A lone cysteine, set in one of the target's strands, offered the starting binder both a backbone to hydrogen-bond with and a surface to lean on. That target was a putative Cupin 2 conserved barrel domain protein from Nitrosopumilus, and its partner was a minibinder of 66 residues. Every structure and outcome here came from a computational model, so take them as plausible predictions that have not been verified by measurement.

The target sequence: MKNHPFDFHGSQFTIKVLSSESSNRYTVLDILHAPNIGPAAHQHPAGPETFHIVEGNYEFFLNGESIVAKAGDTVCVPTGALHRFVTGEKGGHAIVISPPNLEFYFWEVSKLLSERKVPFEEESEIGKKYGQIFSDGSKHWD

The starting binder: MKLIPEHKIKIDDYTITVKFFEFPDDDDDDDDKAYRDVIFIKKGITTYARQYKGDKKPLILKAKKN

In silico complex, binder last:
Amino acid sequence: MKNHPFDFHGSQFTIKVLSSESSNRYTVLDILHAPNIGPAAHQHPAGPETFHIVEGNYEFFLNGESIVAKAGDTVCVPTGALHRFVTGEKGGHAIVISPPNLEFYFWEVSKLLSERKVPFEEESEIGKKYGQIFSDGSKHWD
Amino acid sequence: MKLIPEHKIKIDDYTITVKFFEFPDDDDDDDDKAYRDVIFIKKGITTYARQYKGDKKPLILKAKKN
Repeated sequence: MKNHPFDFHGSQFTIKVLSSESSNRYTVLDILHAPNIGPAAHQHPAGPETFHIVEGNYEFFLNGESIVAKAGDTVCVPTGALHRFVTGEKGGHAIVISPPNLEFYFWEVSKLLSERKVPFEEESEIGKKYGQIFSDGSKHWD
Repeated sequence: MKLIPEHKIKIDDYTITVKFFEFPDDDDDDDDKAYRDVIFIKKGITTYARQYKGDKKPLILKAKKN
């Protein structure tokens, strides 16, 4: 699980720090994002999320505003804030400090996706289990 | 006030530190007290992201060019 890259909706995720290693305070993800994609709008009730952009352009949608983050920029999403992002034409690389247990949402869904199609509603139910609360499925990694 | 031990993570040429702050149980929630710092260091360039329990707005930190 830790340090084993896996595919998630066409992007490569690597778990660098498990929530169990941080006393259930956060997880750290190292992500190579495919071009022109990103998650549906969602929020995390378990804590804030910090994106550090290593490479590429990320358009974040936060509280009704749009901002572009580039290499070296850092975006902090407060606890419970509705957000999404879309990567530019060259994709991206981000280091993400995420709320505790979120790594299990990515891992569990990635295992299902490696075996079959996963309807958004099923993915959303798994999200509820691990603190990924979607508002709807619009543009989810498409 | 009680400080939680510093956590240091290495990814490629980054050093990432996540540091939490803890306040005594008899304190009210205090939106102006930091609850954690997330620190990214690459090639001597440091980005500090100080986070507060009462944060409602995104924090955007732009890279410094040196």

At the outset, the binder's fifth strand paired with the target's backbone at Thr74 and at that cysteine, Cys76. Its first two strands lay across target Val17, Arg25 and Tyr26, while binder Tyr14 and Phe40 met target His52 and Ile95. A script made each mutant by introducing substitutions into the best design so far, which I'll call the incumbent.

## Pro5Val and Leu61Phe

In silico, the affinity of the Pro5Val, Leu61Phe mutant improved over that of the starting design. Pro5 had lacked a steady partner, whereas valine settled against target Ser22 and Tyr26. Phe61 kept leucine's contacts with target Thr74 and also reached Cys76.

Nearby, the binder gained packing on target Val17, Val28 and Ile97, while giving up some on Arg25 and Pro48. Valine suits a strand better than proline, and a ring covers more surface than leucine, so either substitution may have helped. Both were carried forward.

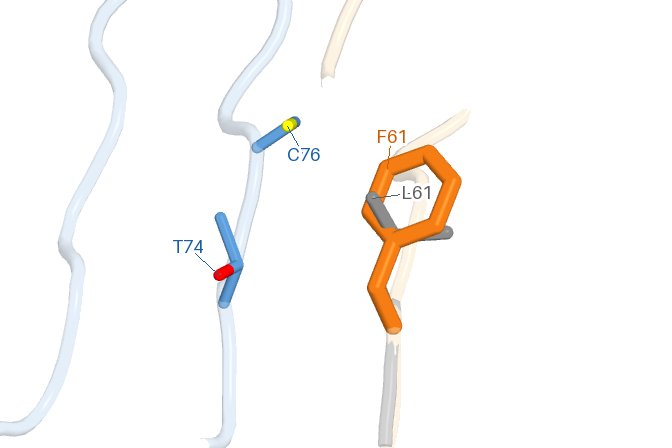
Leu61Phe, with the old side chain in gray, the new one in orange, and target Thr74 and Cys76 in blue. Each close-up shows one of several predicted models, with close polar atoms joined by dashes; the text follows the consensus of the predictions, so the two can differ.

## Gln51Glu and Leu59Gln

Now, when it came to Gln51Glu with Leu59Gln, predicted binding got far worse than the incumbent's. Gln51 had hydrogen-bonded to the target's backbone at Glu49 and Val77. Glutamate lost those bonds and the packing on target Pro48, though it held on to Thr50. Gln59 kept only the backbone bond to target Cys76. Unlike an amide, a carboxylate cannot donate hydrogen bonds, which may explain part of the drop.

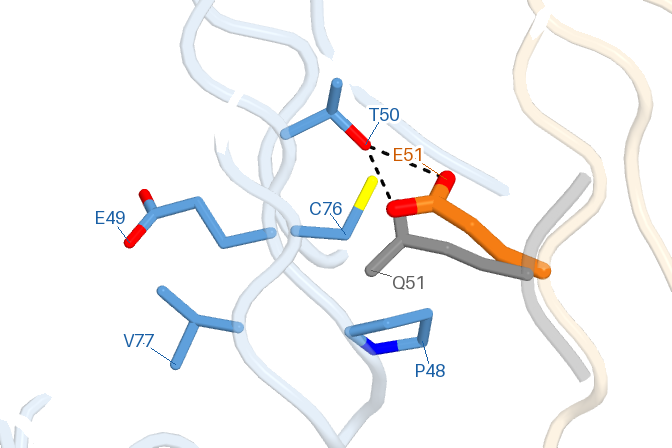
Gln51Glu beside target Pro48, Glu49, Thr50, Cys76 and Val77.

## Arg36Lys and Gln51Glu

The calculation placed Arg36Lys with Gln51Glu far below the incumbent. Arg36 had rested against target Tyr26, Pro48 and Ile97, hydrogen-bonding to Thr50 and the Pro48 backbone. Lysine retained only the Ile97 contact, and binder Glu51 again lacked the bonds to the target's backbone. Keeping the positive charge did not preserve this network, perhaps because lysine lacks arginine's broad, flat array of donors.

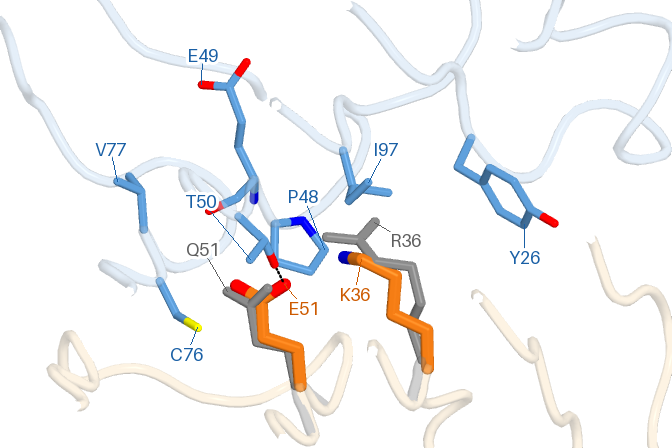
Arg36Lys and Gln51Glu among target residues including Tyr26, Pro48, Thr50 and Ile97.

## Glu6Lys and Arg36Ala

Following Glu6Lys and Arg36Ala, modelled affinity decreased relative to the incumbent. Binder position 6 only grazed target Tyr26, whichever charge it carried. Alanine gave up everything Arg36 had done at the interface, which seemed the likelier cause, and a new contact between binder Thr47 and target His52 did not make up the difference.

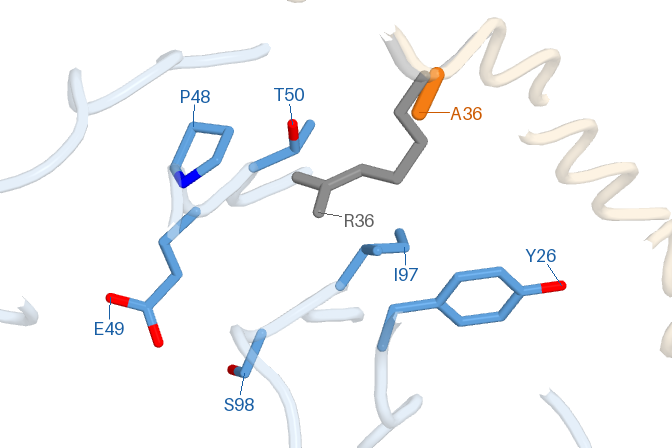
Arg36Ala with nearby target residues, including Tyr26, Pro48, Thr50 and Ile97.

## Phe40Gln and Lys56Trp

Next under evaluation were Phe40Gln and Lys56Trp, and the result was predicted to be a far looser binder than the incumbent. Phe40 had covered target Thr50, His52 and Ile95, where glutamine found no lasting hold. Trp56 lost lysine's faint touch on target Asn63 and Pro78.

The binder shifted, its Ile39 and Ile41 coming onto the target as its Tyr14 left target His52 and Ile95. I read this as a sign that the patch preferred a nonpolar cover, though the tryptophan may have contributed.

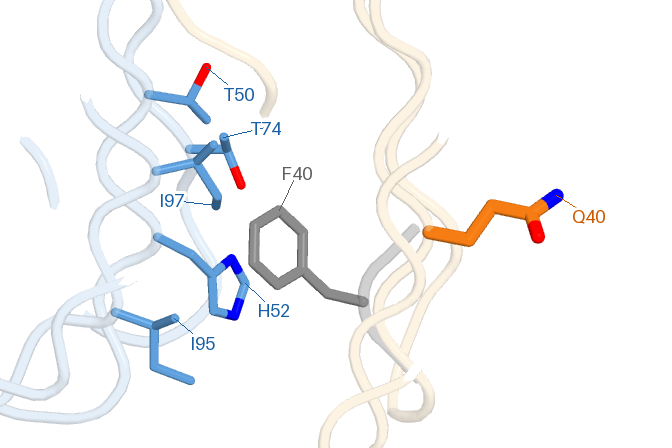
Phe40Gln with target Thr50, His52, Thr74, Ile95 and Ile97.

## Ile9Val and Ala63Gly

With Ile9Val and Ala63Gly, computed binding came out about equal to the incumbent's. Binder position 9 traded target Val17 and Val28 for Lys16. Gly63 lost alanine's packing on target Gly72 but kept the hydrogen bond to Asp73, and binder Val18 gained a backbone bond to target Tyr26. These small exchanges may have cancelled out, and the incumbent stayed.

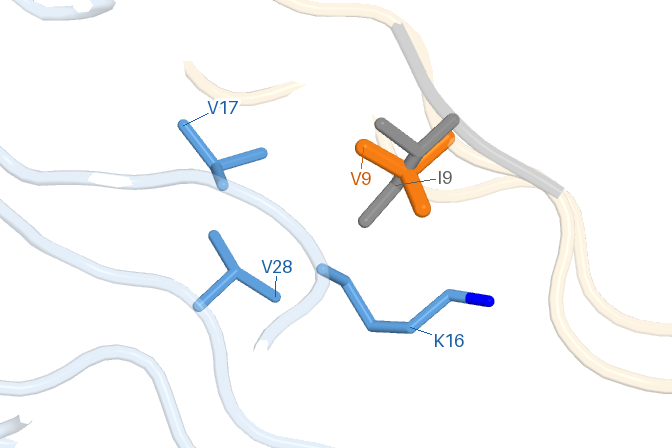
Ile9Val near target Lys16, Val17 and Val28.

## Tyr14Ser and Leu59Tyr

In silico, the Tyr14Ser, Leu59Tyr mutant's affinity was on par with the incumbent's. Tyr14 had hydrogen-bonded to target His52 and lain against His52, Val54 and Ile95, whereas serine merely brushed Val54. Tyr59 kept the backbone bond to target Cys76 without leucine's packing. Binder Ile60 did pick up target Ala69, but the contacts hardly explained why so much loss was tolerated. Neither substitution was kept.

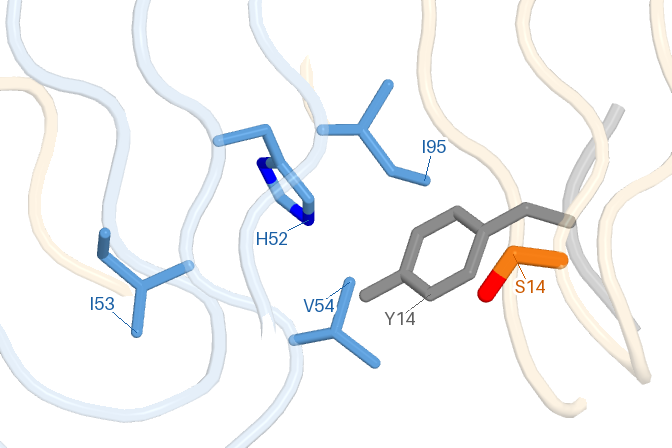
Tyr14Ser beside target His52, Ile53, Val54 and Ile95.

## Leu59Lys and Ile60Val

When it came to Leu59Lys with Ile60Val, predicted binding stayed where it was, and so did the incumbent. Lys59 stopped packing against target Cys76, and Val60 kept target Ile67 but fell short of Val75. The backbone bond to target Cys76 survived, suggesting that this stretch relied more on strand pairing than on those side-chain contacts.

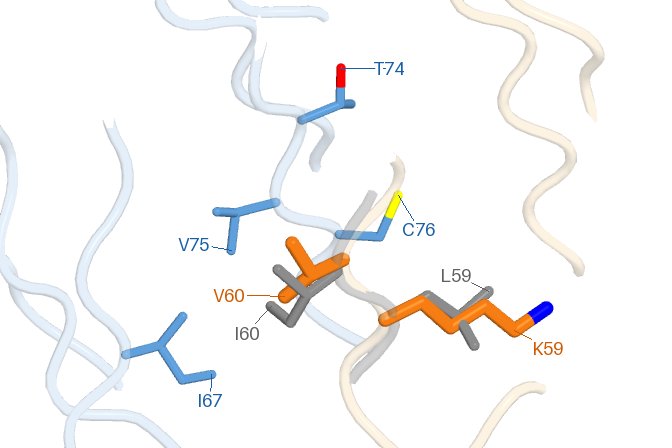
Leu59Lys and Ile60Val alongside target Ile67, Thr74, Val75 and Cys76.

## Glu6Arg and His7Met

The model ranked Glu6Arg with His7Met far below the incumbent. Methionine touched the same target residues as histidine, Val17, Glu21 and Tyr26, and Arg6 lost only a glancing contact with Tyr26. Around them, however, binder Val5, Ile9 and Val18 came away from target Tyr26, Val28 and Ile97, respectively. The pair may have disturbed the seating of the binder's first two strands.

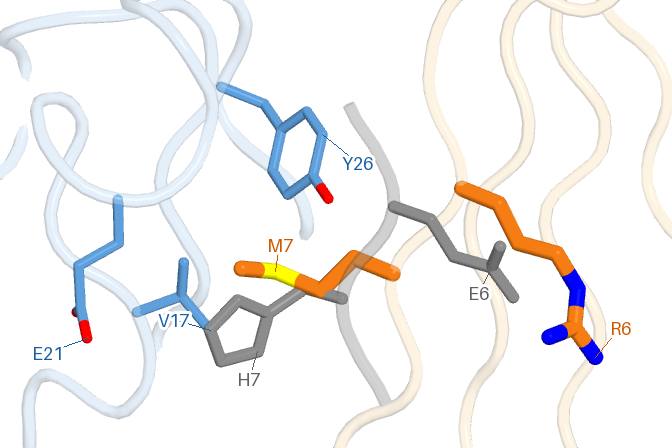
Glu6Arg and His7Met with target Val17, Glu21 and Tyr26.

## Phe20Asp and Phe61Tyr

After Phe20Asp and Phe61Tyr, expected affinity was maintained at the incumbent's level. Asp20 still lay against target Arg25 and Tyr26, where the nearby positive charge may have accommodated it. Tyr61 lost packing on target Thr74 but kept the backbone bond there and the Cys76 contact. Meanwhile, binder Arg36 moved a hydrogen bond from the target's Pro48 backbone to that of Arg25. The mutant was not adopted.

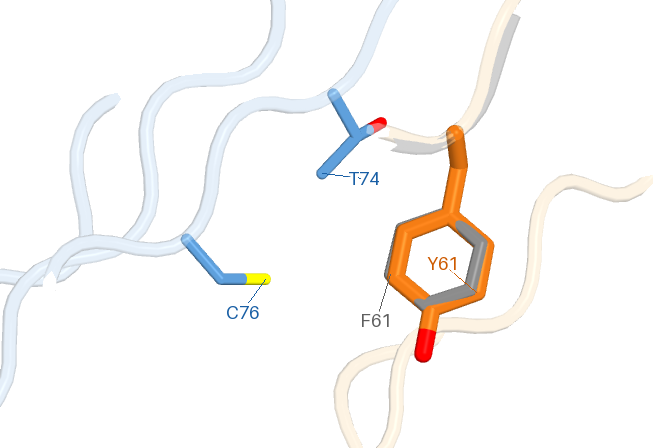
Phe61Tyr next to target Thr74 and Cys76.

## His7Thr and Ile60Val

Then it was the turn of His7Thr and Ile60Val, which gave a binder predicted to be tighter than the incumbent. Thr7 let go of target Glu21, stayed against Val17 and Tyr26, and added a hydrogen bond to Tyr26. Val60 again lost target Val75, and binder Arg36 slipped off target Tyr26.

Threonine favors strands and carries a hydroxyl close to the backbone, a plausible fit here. Ile60Val had already appeared in a neutral mutant, which hinted at a role for Thr7, but neither was tested alone. Both entered the new incumbent.

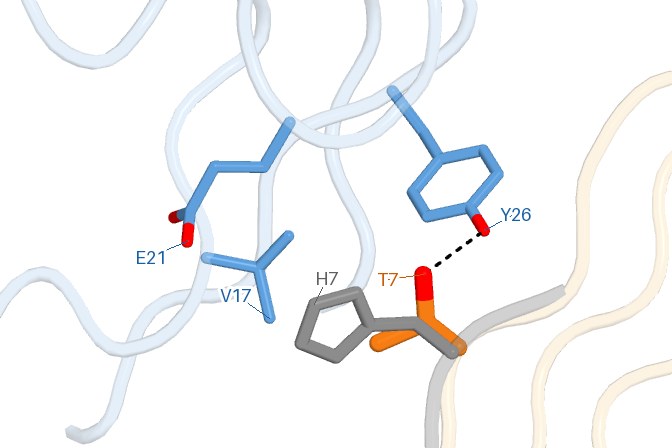
His7Thr beside target Val17, Glu21 and Tyr26.

## Tyr52Ile and Leu59Gln

With Tyr52Ile and Leu59Gln, modelled binding came out weaker than for this new incumbent. Ile52 lost tyrosine's light touch on target Pro48, and Gln59 lost the packing on target Cys76. Binder Ile16, Phe61 and Lys62 also shed contacts with target Ile95, Thr74 and Val68, respectively. Since position 59 had given up its packing before without penalty, these wider losses may have mattered more.

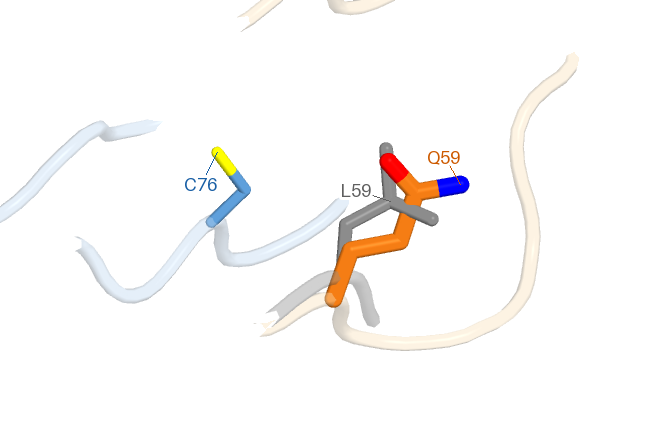
Leu59Gln next to target Cys76.

## Tyr35Trp and Ala63Gly

In silico, the affinity of the Tyr35Trp, Ala63Gly mutant declined relative to the incumbent. Neither ring at binder position 35 held a steady contact with the target. Gly63 exchanged packing on target Gly72 for backbone hydrogen bonds with Gly72 and Asp73. The contacts offered no clear reason for the decline.

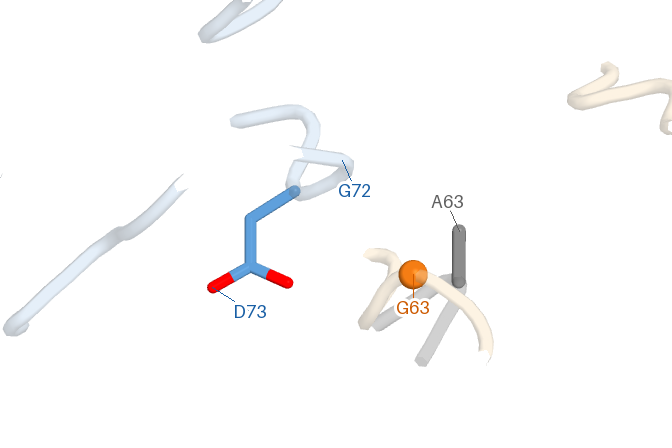
Ala63Gly near target Gly72 and Asp73.

## Ile4Val and Tyr35Trp

As for Ile4Val with Tyr35Trp, predicted binding got worse than the incumbent's. Valine skimmed target Arg25 just as isoleucine had, and Trp35 again found no partner. Binder Ile16 lost target Ile95, while binder Thr7 gained a backbone bond to target Tyr26. An indirect effect of the bulky tryptophan was possible, but unproven.

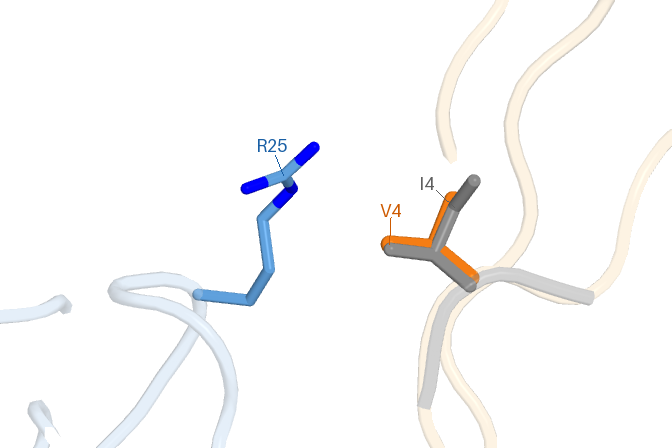
Ile4Val beside target Arg25.

## Tyr35Trp and Asp37Gln

The calculation put Tyr35Trp with Asp37Gln below the incumbent. Neither position engaged the target steadily, before or after, and binder Thr7 again gained its backbone bond to target Tyr26. The interface left this result unexplained, so the cost may have arisen within the binder's own third strand.

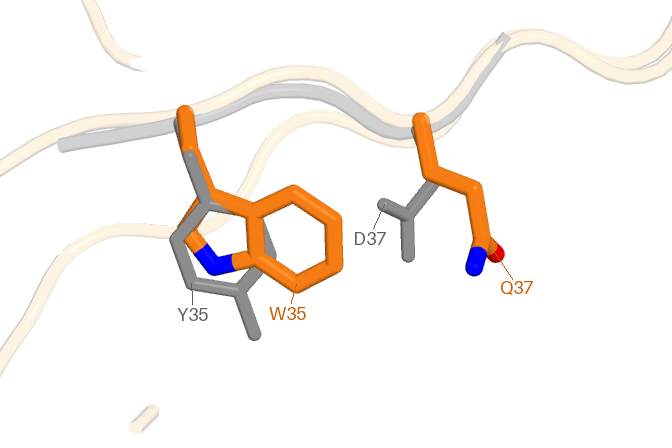
Tyr35Trp and Asp37Gln, with no target residue near enough to be drawn.

## Tyr35Trp and Leu59Gln

Following Tyr35Trp and Leu59Gln, computed affinity fell short of the incumbent's. Trp35 still had no stable contact, and Gln59 kept the backbone bond to target Cys76 while losing leucine's packing. Each substitution had appeared only in mutants that fared worse, so I could not divide the blame between them.

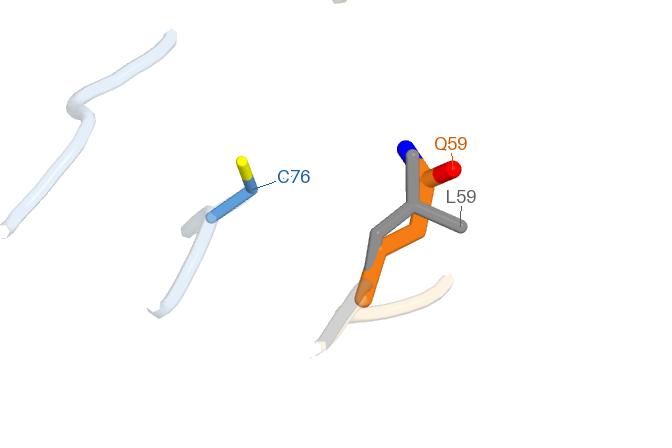
Leu59Gln with target Cys76.

## Gln51Met and Tyr52Val

Gln51Met and Tyr52Val were evaluated next, and the model predicted a looser binder than the incumbent. Methionine lay against target Pro48 and Cys76 and added Pro78, but forfeited glutamine's hydrogen bonds to Thr50 and the Glu49 backbone. Val52 no longer brushed target Pro48, and binder Arg36 and Lys53 lost bonds to target Ile97 and Thr79. Extra nonpolar contact seemed a poor exchange for this polar network.

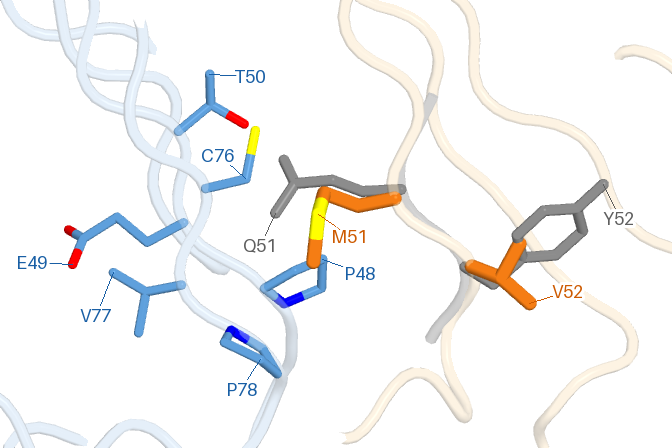
Gln51Met and Tyr52Val among target residues including Pro48, Glu49, Thr50, Cys76 and Pro78.

## Glu6Tyr and Pro58Tyr

With Glu6Tyr and Pro58Tyr, predicted binding came out far weaker than for the incumbent. Tyr6 only grazed target Tyr26, as glutamate had. Pro58 had nestled against target Leu62 and Pro78, and tyrosine held neither. The binder changed position, with its Thr7, Ile9 and Tyr14 losing contacts and its Asp12 approaching the like-charged target Asp30. The compact, rigid proline may have helped set the loop leading into the fifth strand.

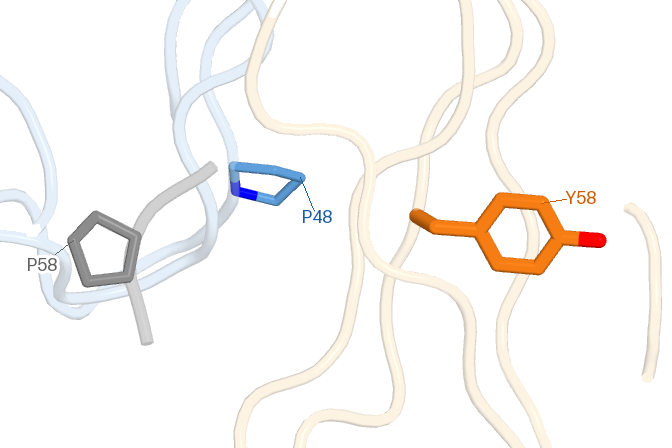
Pro58Tyr with target Pro48, the old binder overlaid on the new pose.

## Ile4Val and Ile9Val

In silico, the Ile4Val, Ile9Val mutant roughly matched the incumbent's affinity. Val4 stayed at the fringe of target Arg25, while Val9 kept target Val17 and swapped Val28 for Lys16. Binder Val5 lost target Tyr26, but binder Thr7 gained a backbone bond to it. The exchanges appeared to balance, and neither substitution was retained.

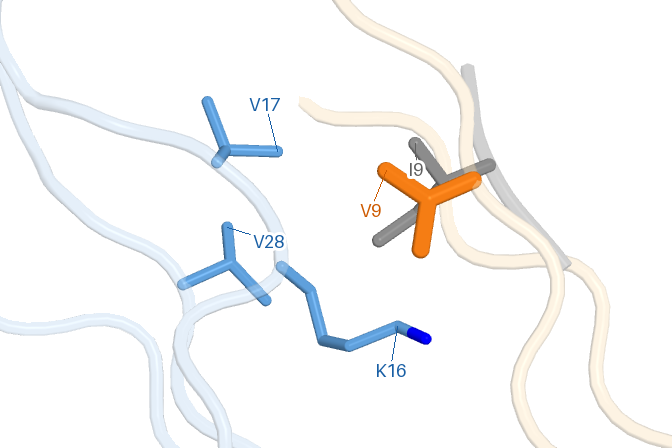
Ile9Val with target Lys16, Val17 and Val28.

## What the predictions favored

The best design overall carried Pro5Val, His7Thr, Ile60Val and Leu61Phe. It was predicted to bind far better than the starting design, and its interface was modelled with confidence.

Its sequence: MKLIVETKIKIDDYTITVKFFEFPDDDDDDDDKAYRDVIFIKKGITTYARQYKGDKKPLVFKAKKN

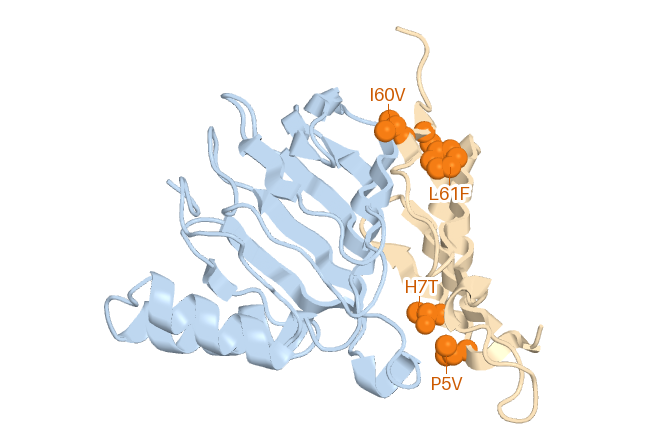
The whole final complex, with the target in pale blue, the binder in pale orange, and side chains that differ from the start as orange spheres.

So what did this target want? Substitutions always came in pairs, so each preference is an inference. Along target Val17, Ser22 and Tyr26, the predictions favored compact, strand-forming binder residues: valine at 5 and a hydrogen-bonding threonine at 7. Around target Pro48, Glu49 and Thr50, they favored the hydrogen-bond donors of binder Arg36 and Gln51, with the nonpolar ring of binder Phe40 covering target Thr50, His52 and Ile95.

Back at the target's cysteine, they favored a paired binder strand, preceded by Pro58 and carrying an aromatic ring at 61. There was room for variation at binder positions 9, 14, 20 and 60, and position 59 accepted lysine or tyrosine, although every mutant with glutamine there fared worse.

The predictions argued against replacing binder Arg36 or Gln51, even with a close chemical relative, and against a polar residue at 40 or a large ring at 58. They also disfavored the Glu6Arg, His7Met pair, and every mutant with tryptophan at 35 or an aliphatic residue at 52, although those last two positions scarcely met the target.